# Editing a nanobody against an insect peptidoglycan-recognition protein

The target was a peptidoglycan-recognition protein from Endopterygota, and the binder was a 118-residue nanobody.

Target sequence: MTALGLVLLSMMGFSQQMKSGMVTRDEWGARSPTMIETFQGPAPFVIIHHSYQPEACFTNKDCRKAMRVMQDYHQLTHGWNDIGYSFAVGGDGMIYMGRGFNVVGAHAPKYNDKSVGICLIGDWRTELPPPQMLKAAKDLIAFGVAKGYIHPDFKLMGHRQVRDTECPGGRLFNEISTWDHFSPGNTTENEIK

Starting design: QVQLQESGGGLVQAGGSLRLSCAGSGRGLNILGMAWFRQAPGKEREFVSSIEFSTGKTVYRDSVKGRFTIARDNAANAVYLQMNSLKPEDTAVYYCAAVLRGSNEKYWGQGTQVTVSS

Predicted structure:
């Protein structure tokens, strides 16, 4: 138990660091999904959303409530299997578990079975999310790549690029368009279709 | 085309039972499973129960767990909802839905009224 033992300990330590920044379904009080459908990863797409409503939350308590409000709306009102996103990010800088990796989402038609949907809780049409939210989203993506849940050559997109919507809000969209892996579309290097 | 038809609704006294049936086909569609929803007057439609076809896994809304049972009859190509120990708050229009694989989209039936009197 020499070199292999050292590798296992290193990977466990790395995983615990990322998990310390995540709020589990049990912790925020999630209901069970009504159905679960999985897909074979790694996911080739990451799609950024905003919630629009509920508005931004800045404490663990308020963000746990925002997650329950979103799940209620998606699951009980819209009849979806679960909260639609793979993950959400709160204004407290924490990552909130949605459907998780390798589970078919309900956030982007035609992309739900091949993407990770990340919702930055709030209305980001005219204001930029706080730095801790942007960092948490980037950390989640990096974690997904490192663990093989997200393809290393993934394409980063905003929700408006795959559906007629203002989501993830113009200000947030302008920000993510500067991120590595942002996919602007078919014909121009820096633009989307 | 998917055409779903609910049946078995009606008026029943509190404590009684009803069995709802959902018959239909998903020709040309990749169906993950079937679910029951209900909608009371002035309220939002809410999930009741579901069954995933490939695993047989069932899910129930907490307020009906232990009282309602969903089952698939493969021979009849139908899904049933057995509702026991009915309460006035179970009064609603009950809808079945075929849940599509890959999209979370659903095909909805027309609904059947369940009325539970005290």
């Amino acid at each position: 138990m020499t070199a292999l033992g050292l590798v296992l300990l290193s990977m466990m330590g790395f995983s615990q660091q990322m998990k310390s920044g995540m709020v589990t379904r049990d912790e925020w009080g999630a209901r069970s999904p009504t159905m679960i459908e999985t897909f074979q990863g790694p996911a080739p797409f990451v799609i950024i959303h905003h919630s629009y409503q509920p508005e931004a939350c800045f404490t663990n308590k308020d963000c746990r409530k925002a997650m329950r409000v979103m799940q209620d709306y998606h699951q009980l009102t819209h009849g979806w299997n679960d909260i639609g996103y793979s993950f959400a990010v709160g204004g407290d800088g924490m990552i909130y578990m949605g459907r998780g990796f390798n589970v078919v989402g309900a956030h982007a038609p035609k992309y739900n079975d091949k993407s990770v949907g990340i919702c930055l809780i709030g209305d980001w049409r005219t204001e930029l999310p706080p730095p801790q939210m942007l960092k948490a989203a980037k950390d989640l993506i990096a974690f997904g790549v490192a663990k093989g849940y997200i393809h290393p050559d993934f394409k980063l997109m905003g929700h408006r690029q795959v559906r007629d919507t203002e989501c993830p809000g113009g200000r947030l969209f302008n920000e993510i368009s500067t991120w590595d892996h942002f996919s602007p579309g078919n014909t121009t290097e820096n633009e989307i279709k | 085309q998917v055409q779903l038809q609910e049946s078995g609704g009606g008026l029943v006294q509190a404590g009684g039972s009803l069995r709802l049936s959902c018959a239909g086909s998903g020709r040309g569609l990749n169906i993950l499973g079937m679910a029951w929803f209900r909608q009371a007057p002035g309220k939002e439609r809410e999930f009741v129960s579901s069954i995933e076809f490939s695993t047989g896994k069932t899910v129930y809304r907490d307020s009906v767990k232990g009282r309602f049972t969903i089952a698939r009859d493969n021979a009849a190509n139908a899904v049933y909802l057995q509702m026991n120990s009915l309460k006035p708050e179970d009064t609603a229009v009950y809808y079945c839905a075929a849940v599509l694989r890959g999209s979370n989209e659903k095909y909805w039936g027309q609904g059947t009224q369940v009325t539970v009197s005290s």

The structures and binding effects described here were computed, and none was measured in an experiment. Residues are numbered sequentially along each chain, with no antibody numbering scheme.

The starting design sat mostly on target loops. Its Leu32, Ser50 and Val99 gathered around target Met35, while its Phe47 and Val59 rested on target Thr34. In CDR3, Arg101 and Gly102 engaged target Glu37, and Asn104 reached a patch around target Asn81 and Gly105. Framework residues Phe37 and Glu44 met target Gly79 and Thr77, respectively. Each variant was made from, and compared with, the best design so far, called the working design.

## The CDR1 edge and CDR3

The first edit, A35D, replaced a binder alanine that had no steady contact with the target. Predicted affinity was lower, and the edit was dropped. The variant could not be placed reliably, so no contact explained the result, though an added charge may have been unwelcome in these surroundings.

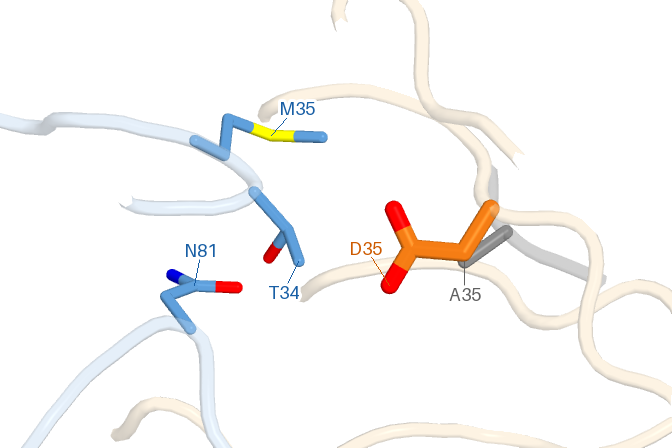
A35D near target Thr34, Met35 and Asn81, with the old side chain gray, the new one orange and target residues blue. Each close-up shows one of several predicted models, with close polar atoms joined by dashes; a bond that most other predictions lack is treated as absent in the text.

R101K+N104L altered two CDR3 residues. Binder Arg101 had formed a salt bridge with target Glu37. Binder Asn104 had hydrogen-bonded to target Asn81, Arg99 and the Gly105 backbone, and leaned on Ala106. The pair was predicted to be very harmful. No dependable binding mode emerged, and either edit could have been responsible.

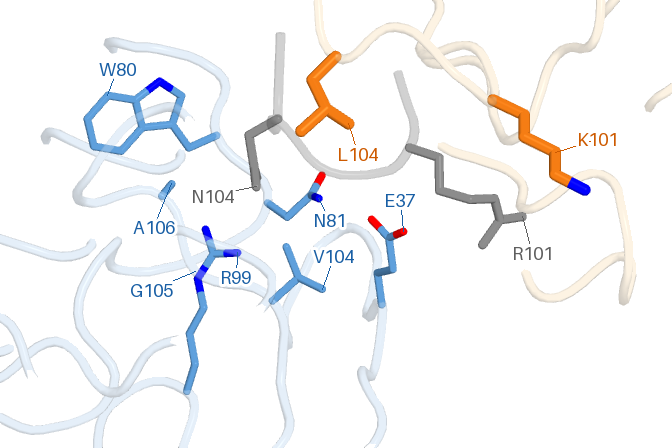
R101K+N104L overlaid on the earlier pose, with target Glu37, Asn81, Arg99 and Gly105.

N104L alone changed the same hydrogen-bonding asparagine while leaving binder Arg101 intact. Predicted affinity again fell sharply, with no clear pose. Leucine is close to asparagine in size but its side chain cannot hydrogen-bond, which probably suited this polar patch poorly. This edit was enough for a large loss, so the effect of Lys101 remained unknown.

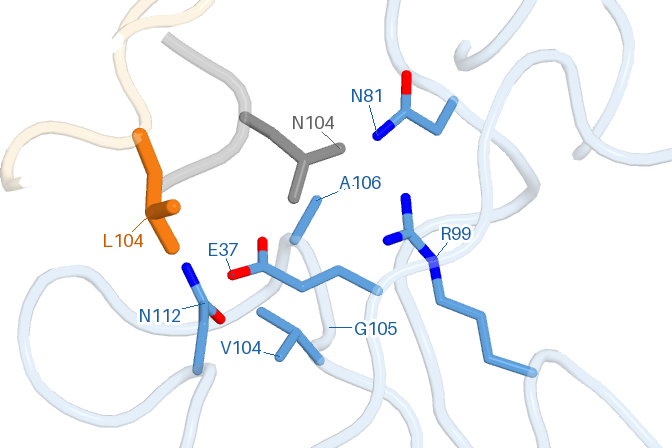
N104L on the earlier pose, beside target Asn81, Arg99, Gly105 and Ala106.

## Around target Thr34 and Met35

V59D exchanged the CDR2 valine that rested against target Thr34. By the score, the variant was far inferior, and its position on the target was uncertain. A carboxylate is costly to remove from water and was probably a poor substitute for a small nonpolar contact.

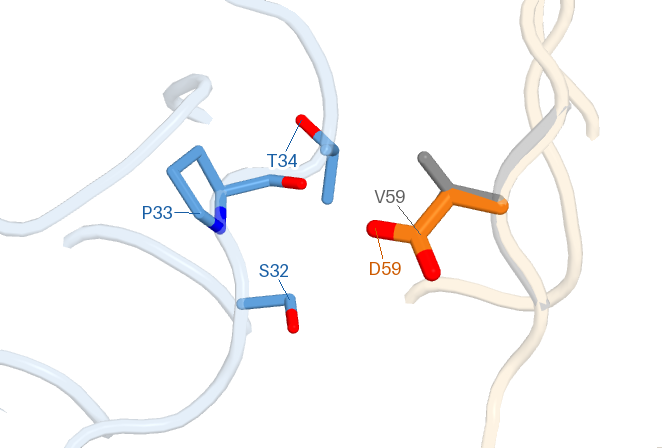
V59D superposed on the earlier pose, near target Ser32, Pro33 and Thr34.

In CDR1, G33R gave a long, charged side chain to a glycine that had only grazed target Met35. Predicted affinity was much lower, and the model found no convincing complex. There may have been no room for a side chain, or the loop may have needed a backbone shape that glycine adopts easily.

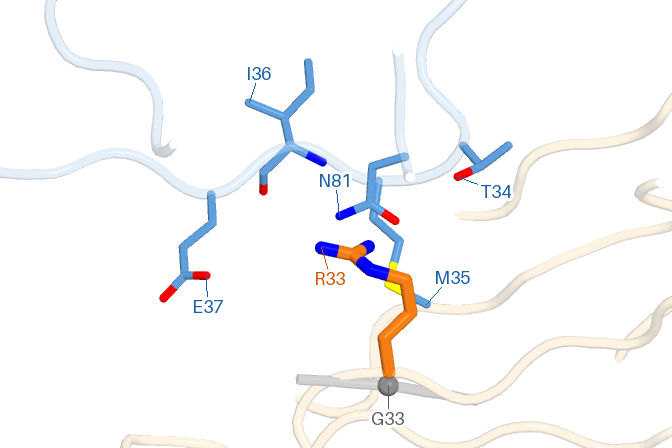
G33R on the earlier pose, among target Thr34, Met35, Ile36 and Glu37.

E52Q swapped an acid for its amide at a CDR2 position in light contact with target Met35. The edit was predicted to be helpful and entered the working design. Binder Gln52 brushed both target Met35 and Ile36. Glutamine kept the reach of glutamate, shed its charge and added a hydrogen-bond donor, a plausible advantage beside two nonpolar residues.

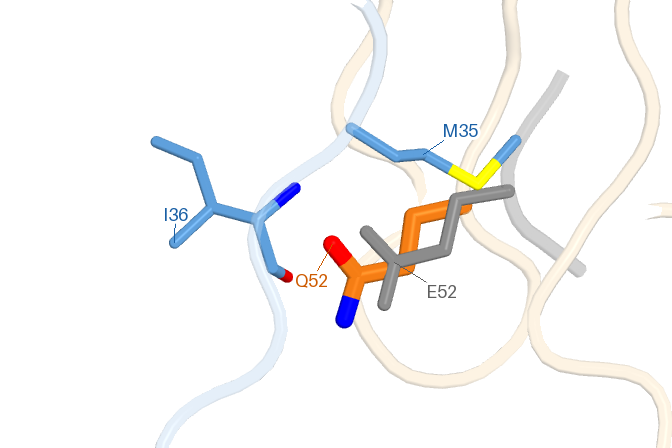
E52Q beside target Met35 and Ile36.

A35D+I51L combined edits at binder Ala35, still without a steady partner, and Ile51, which skimmed target Met35. Predicted affinity was higher, and both edits were carried forward. Asp35 and Leu51 each touched target Met35 lightly, while binder Asn104 lost its hydrogen bond to target Arg99. These contacts did not explain the gain. A35D had been unfavorable alone, but it now had both Leu51 and Gln52 for company, so the credit could not be assigned.

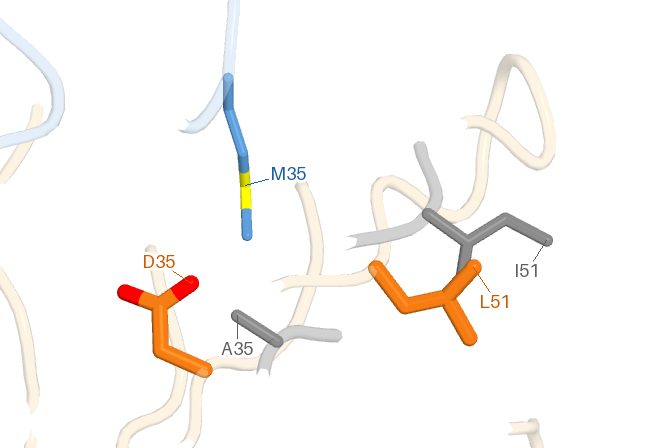
A35D+I51L with target Met35.

## The CDR3 loop

S103Y put a large ring in place of a binder serine that just reached target Asn112. The variant was far inferior by the score and had no trustworthy pose. The contacts offered little explanation, although the bulk may have disturbed the loop between binder Gly102 and Asn104.

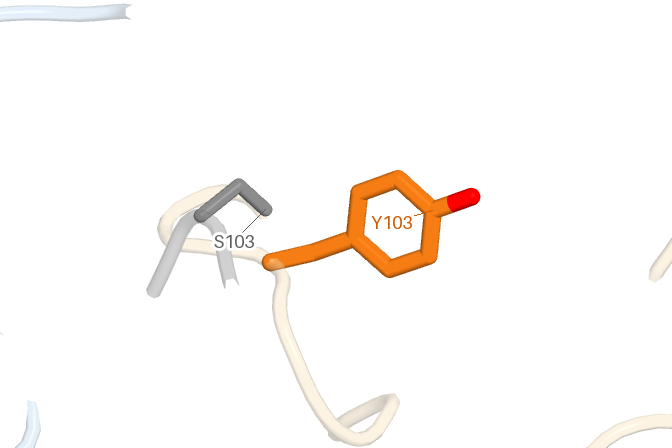
S103Y, with no target residue close enough to be drawn.

V99T replaced a methyl group with a hydroxyl on the binder valine that lay against target Met35. Predicted affinity rose greatly, and Thr99 joined the working design. It made light contact with target Met35 and Asn81. Elsewhere, binder Arg45 gained a hydrogen bond to the backbone of target Thr77, and binder Asn104 came away from target Ala106. Threonine kept valine's branched shape and may have better suited a spot between a nonpolar residue and a polar one.

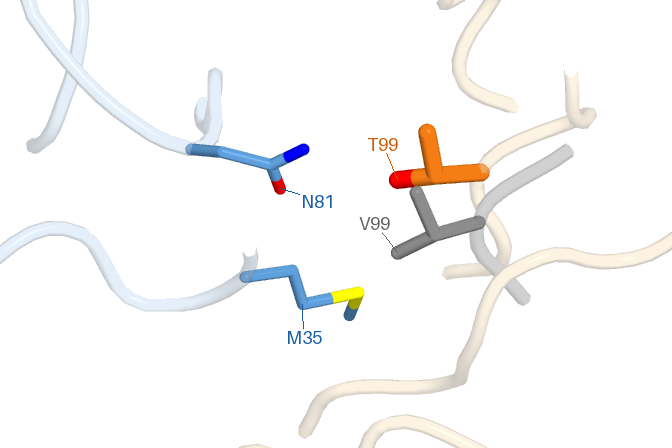
V99T with target Met35 and Asn81.

## CDR1 and CDR2 beside target Met35

Q52N shortened binder Gln52 by one carbon. In the working design, that glutamine now pressed on target Met35 and hydrogen-bonded to the backbone of target Ile36. The edit was predicted to be strongly harmful. Asn52 kept the Met35 contact but lost the hydrogen bond, suggesting that the amide needed glutamine's full length to reach its partner.

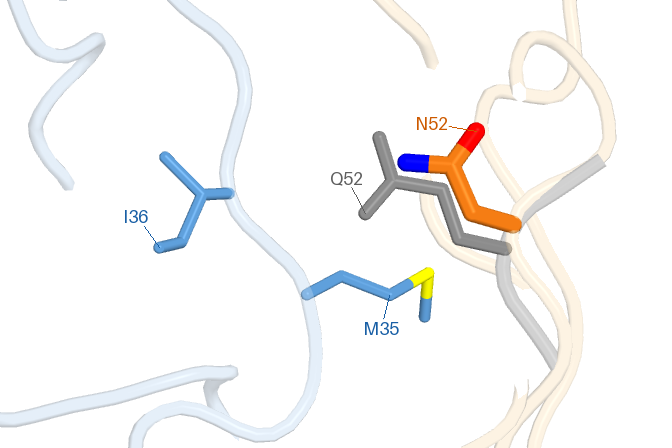
Q52N next to target Met35 and Ile36.

D35Y enlarged binder Asp35, which lightly touched target Thr34 and Met35. Predicted affinity was far lower. The tyrosine packed against both residues and hydrogen-bonded to target Asn81, but the nanobody shifted. Although binder Asn104 regained target Ala106, binder Phe37 left target Gly79, and the hydrogen bonds from binder Arg45 and Ser103 to target Thr77 and Asn112 disappeared. The ring seemed to gain its local contacts at the expense of the wider fit.

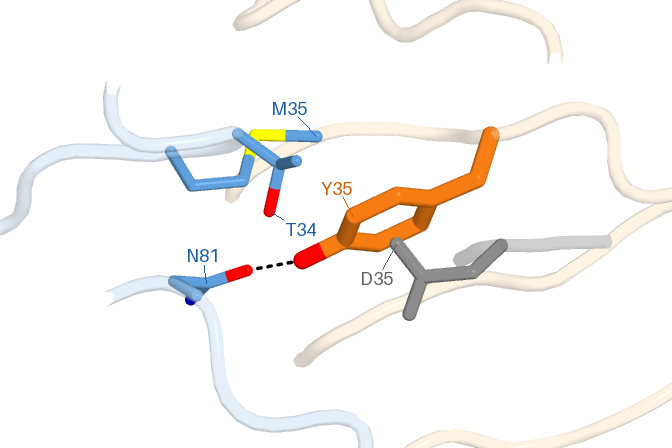
D35Y with target Thr34, Met35 and Asn81.

G33D placed a short acid at the binder glycine that grazed target Met35. By the score it was much inferior, and no settled pose was found. With both charges faring badly here, crowding or lost backbone freedom seemed likelier than the sign of the charge.

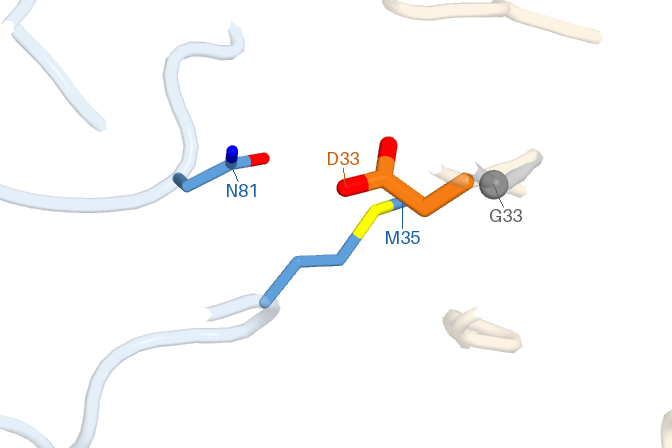
G33D laid over the earlier pose, near target Met35 and Asn81.

Q52L removed the binder amide that reached the backbone of target Ile36, putting a nonpolar branch beside target Met35. Predicted affinity dropped steeply, and the complex was poorly defined. Leucine might seem a natural neighbor for methionine, but its side chain cannot hydrogen-bond. Together, the variants at this position pointed to a need for a long, neutral, polar side chain.

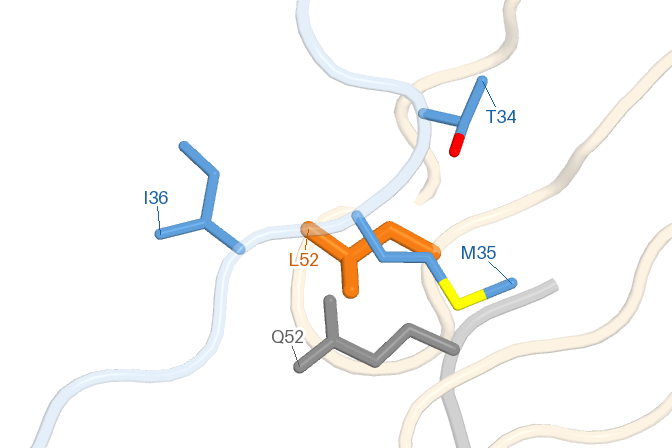
Q52L near target Thr34, Met35 and Ile36.

G33L+D35N changed two CDR1 residues that lightly touched target Met35, with Asp35 also brushing target Thr34. The combination was predicted to be highly harmful and gave no reliable placement. The loss fitted the earlier results for replacing binder Gly33, but Asn35 was not tested separately.

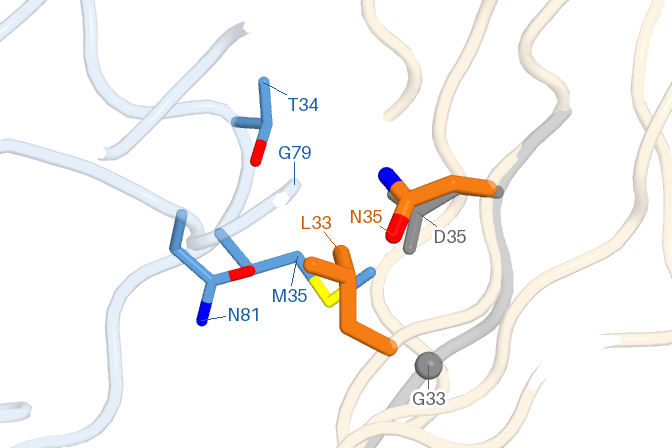
G33L+D35N on the earlier pose, with target Thr34, Met35, Gly79 and Asn81.

G33R+L51I returned arginine to binder position 33 and restored the original isoleucine at 51, both sites of slight contact with target Met35. The variant was far inferior by the score, with no credible pose. Since G33R alone had already caused a large predicted loss, this said little about leucine versus isoleucine.

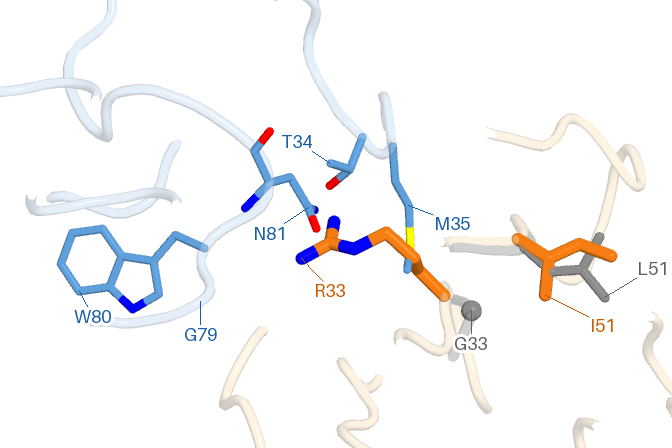
G33R+L51I overlaid on the earlier pose, near target Thr34, Met35, Trp80 and Asn81.

## CDR3 against the target loops

N104L was tried in the updated working design, where binder Asn104 lay against target Val104 and Gly105 without its original hydrogen bonds. Predicted affinity was much lower, and the binding mode was unresolved. Lost bonds to the target therefore could not be the whole explanation. Asparagine may also have supported the loop's shape, or fitted where branched leucine could not.

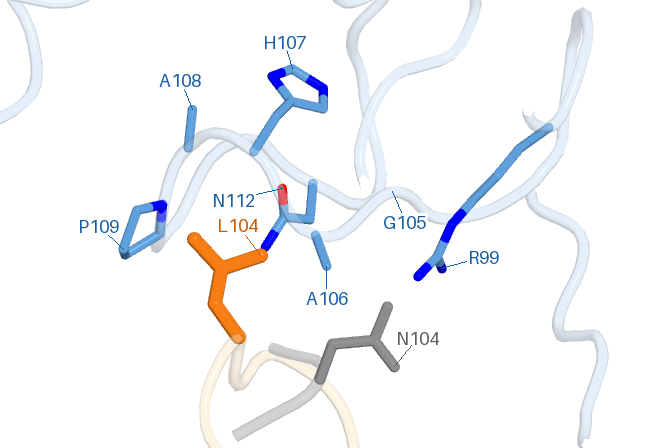
N104L on the earlier pose, with target Arg99, Gly105, Ala106 and Asn112.

K106A trimmed the binder lysine that lay along target Gly79 and hydrogen-bonded to its backbone. The edit was predicted to be very harmful, and the nanobody could not be positioned with confidence. Alanine has neither the length nor the amino group for those contacts, which probably accounted for the loss.

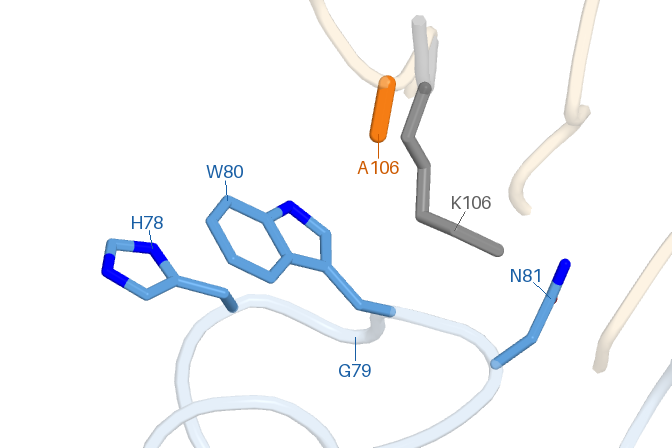
K106A superposed on the earlier pose, beside target His78, Gly79, Trp80 and Asn81.

R101Y replaced binder Arg101, which still rested on target Glu37, though no longer through a salt bridge. Predicted affinity was far lower, with no well-defined complex. A flexible, positive side chain plausibly suited the neighboring acid better than a rigid, neutral ring.

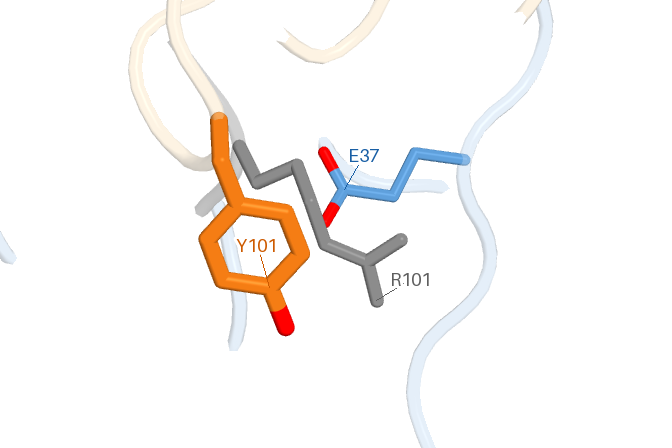
R101Y beside target Glu37.

## The resulting interface

The best design overall was the one reached with V99T, carrying A35D+I51L+E52Q+V99T relative to the start. Its predicted affinity was much higher than that of the starting design, and its interface was modelled with confidence.

Final design: QVQLQESGGGLVQAGGSLRLSCAGSGRGLNILGMDWFRQAPGKEREFVSSLQFSTGKTVYRDSVKGRFTIARDNAANAVYLQMNSLKPEDTAVYYCAATLRGSNEKYWGQGTQVTVSS

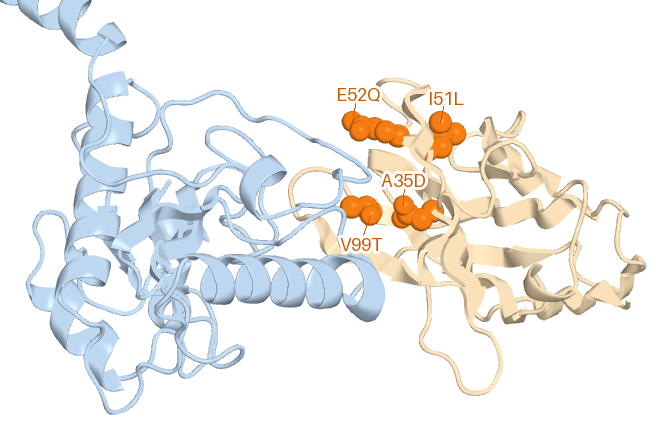
The whole final complex, with the target pale blue, the binder pale orange and side chains that differ from the start as orange spheres.

## What the predictions favored on this target

Along target Thr34 to Glu37, the predictions favored close fit with well-placed polar groups. Binder Phe47 and Val59 covered Thr34, and Ser50 bonded to its backbone. Binder Leu32 and Gln52 held Met35, with glutamine's long, neutral amide reaching the Ile36 backbone. Small, polar Thr99 was preferred to valine between target Met35 and Asn81, and positive Arg101 was preferred to tyrosine beside target Glu37.

Across the rest of the site, the predictions favored a long hydrogen-bond donor, binder Lys106, at target Gly79, and a compact amide, binder Asn104, against target Val104 and Gly105. Binder Phe37 and Trp108 also covered Gly79, and Arg45 bonded to the target Thr77 backbone, though these three were never edited. Binder Asp35 and Leu51 were supported only as a pair, in the presence of Gln52.

The predictions argued against replacing binder Gly33, adding a bulky ring at binder positions 35, 101 or 103, placing an acid at 59, shortening the side chain at 52 or 106, and substituting leucine for the amide at 52 or 104. Overall, they favored edits that kept a side chain's size while adjusting its polarity or branching.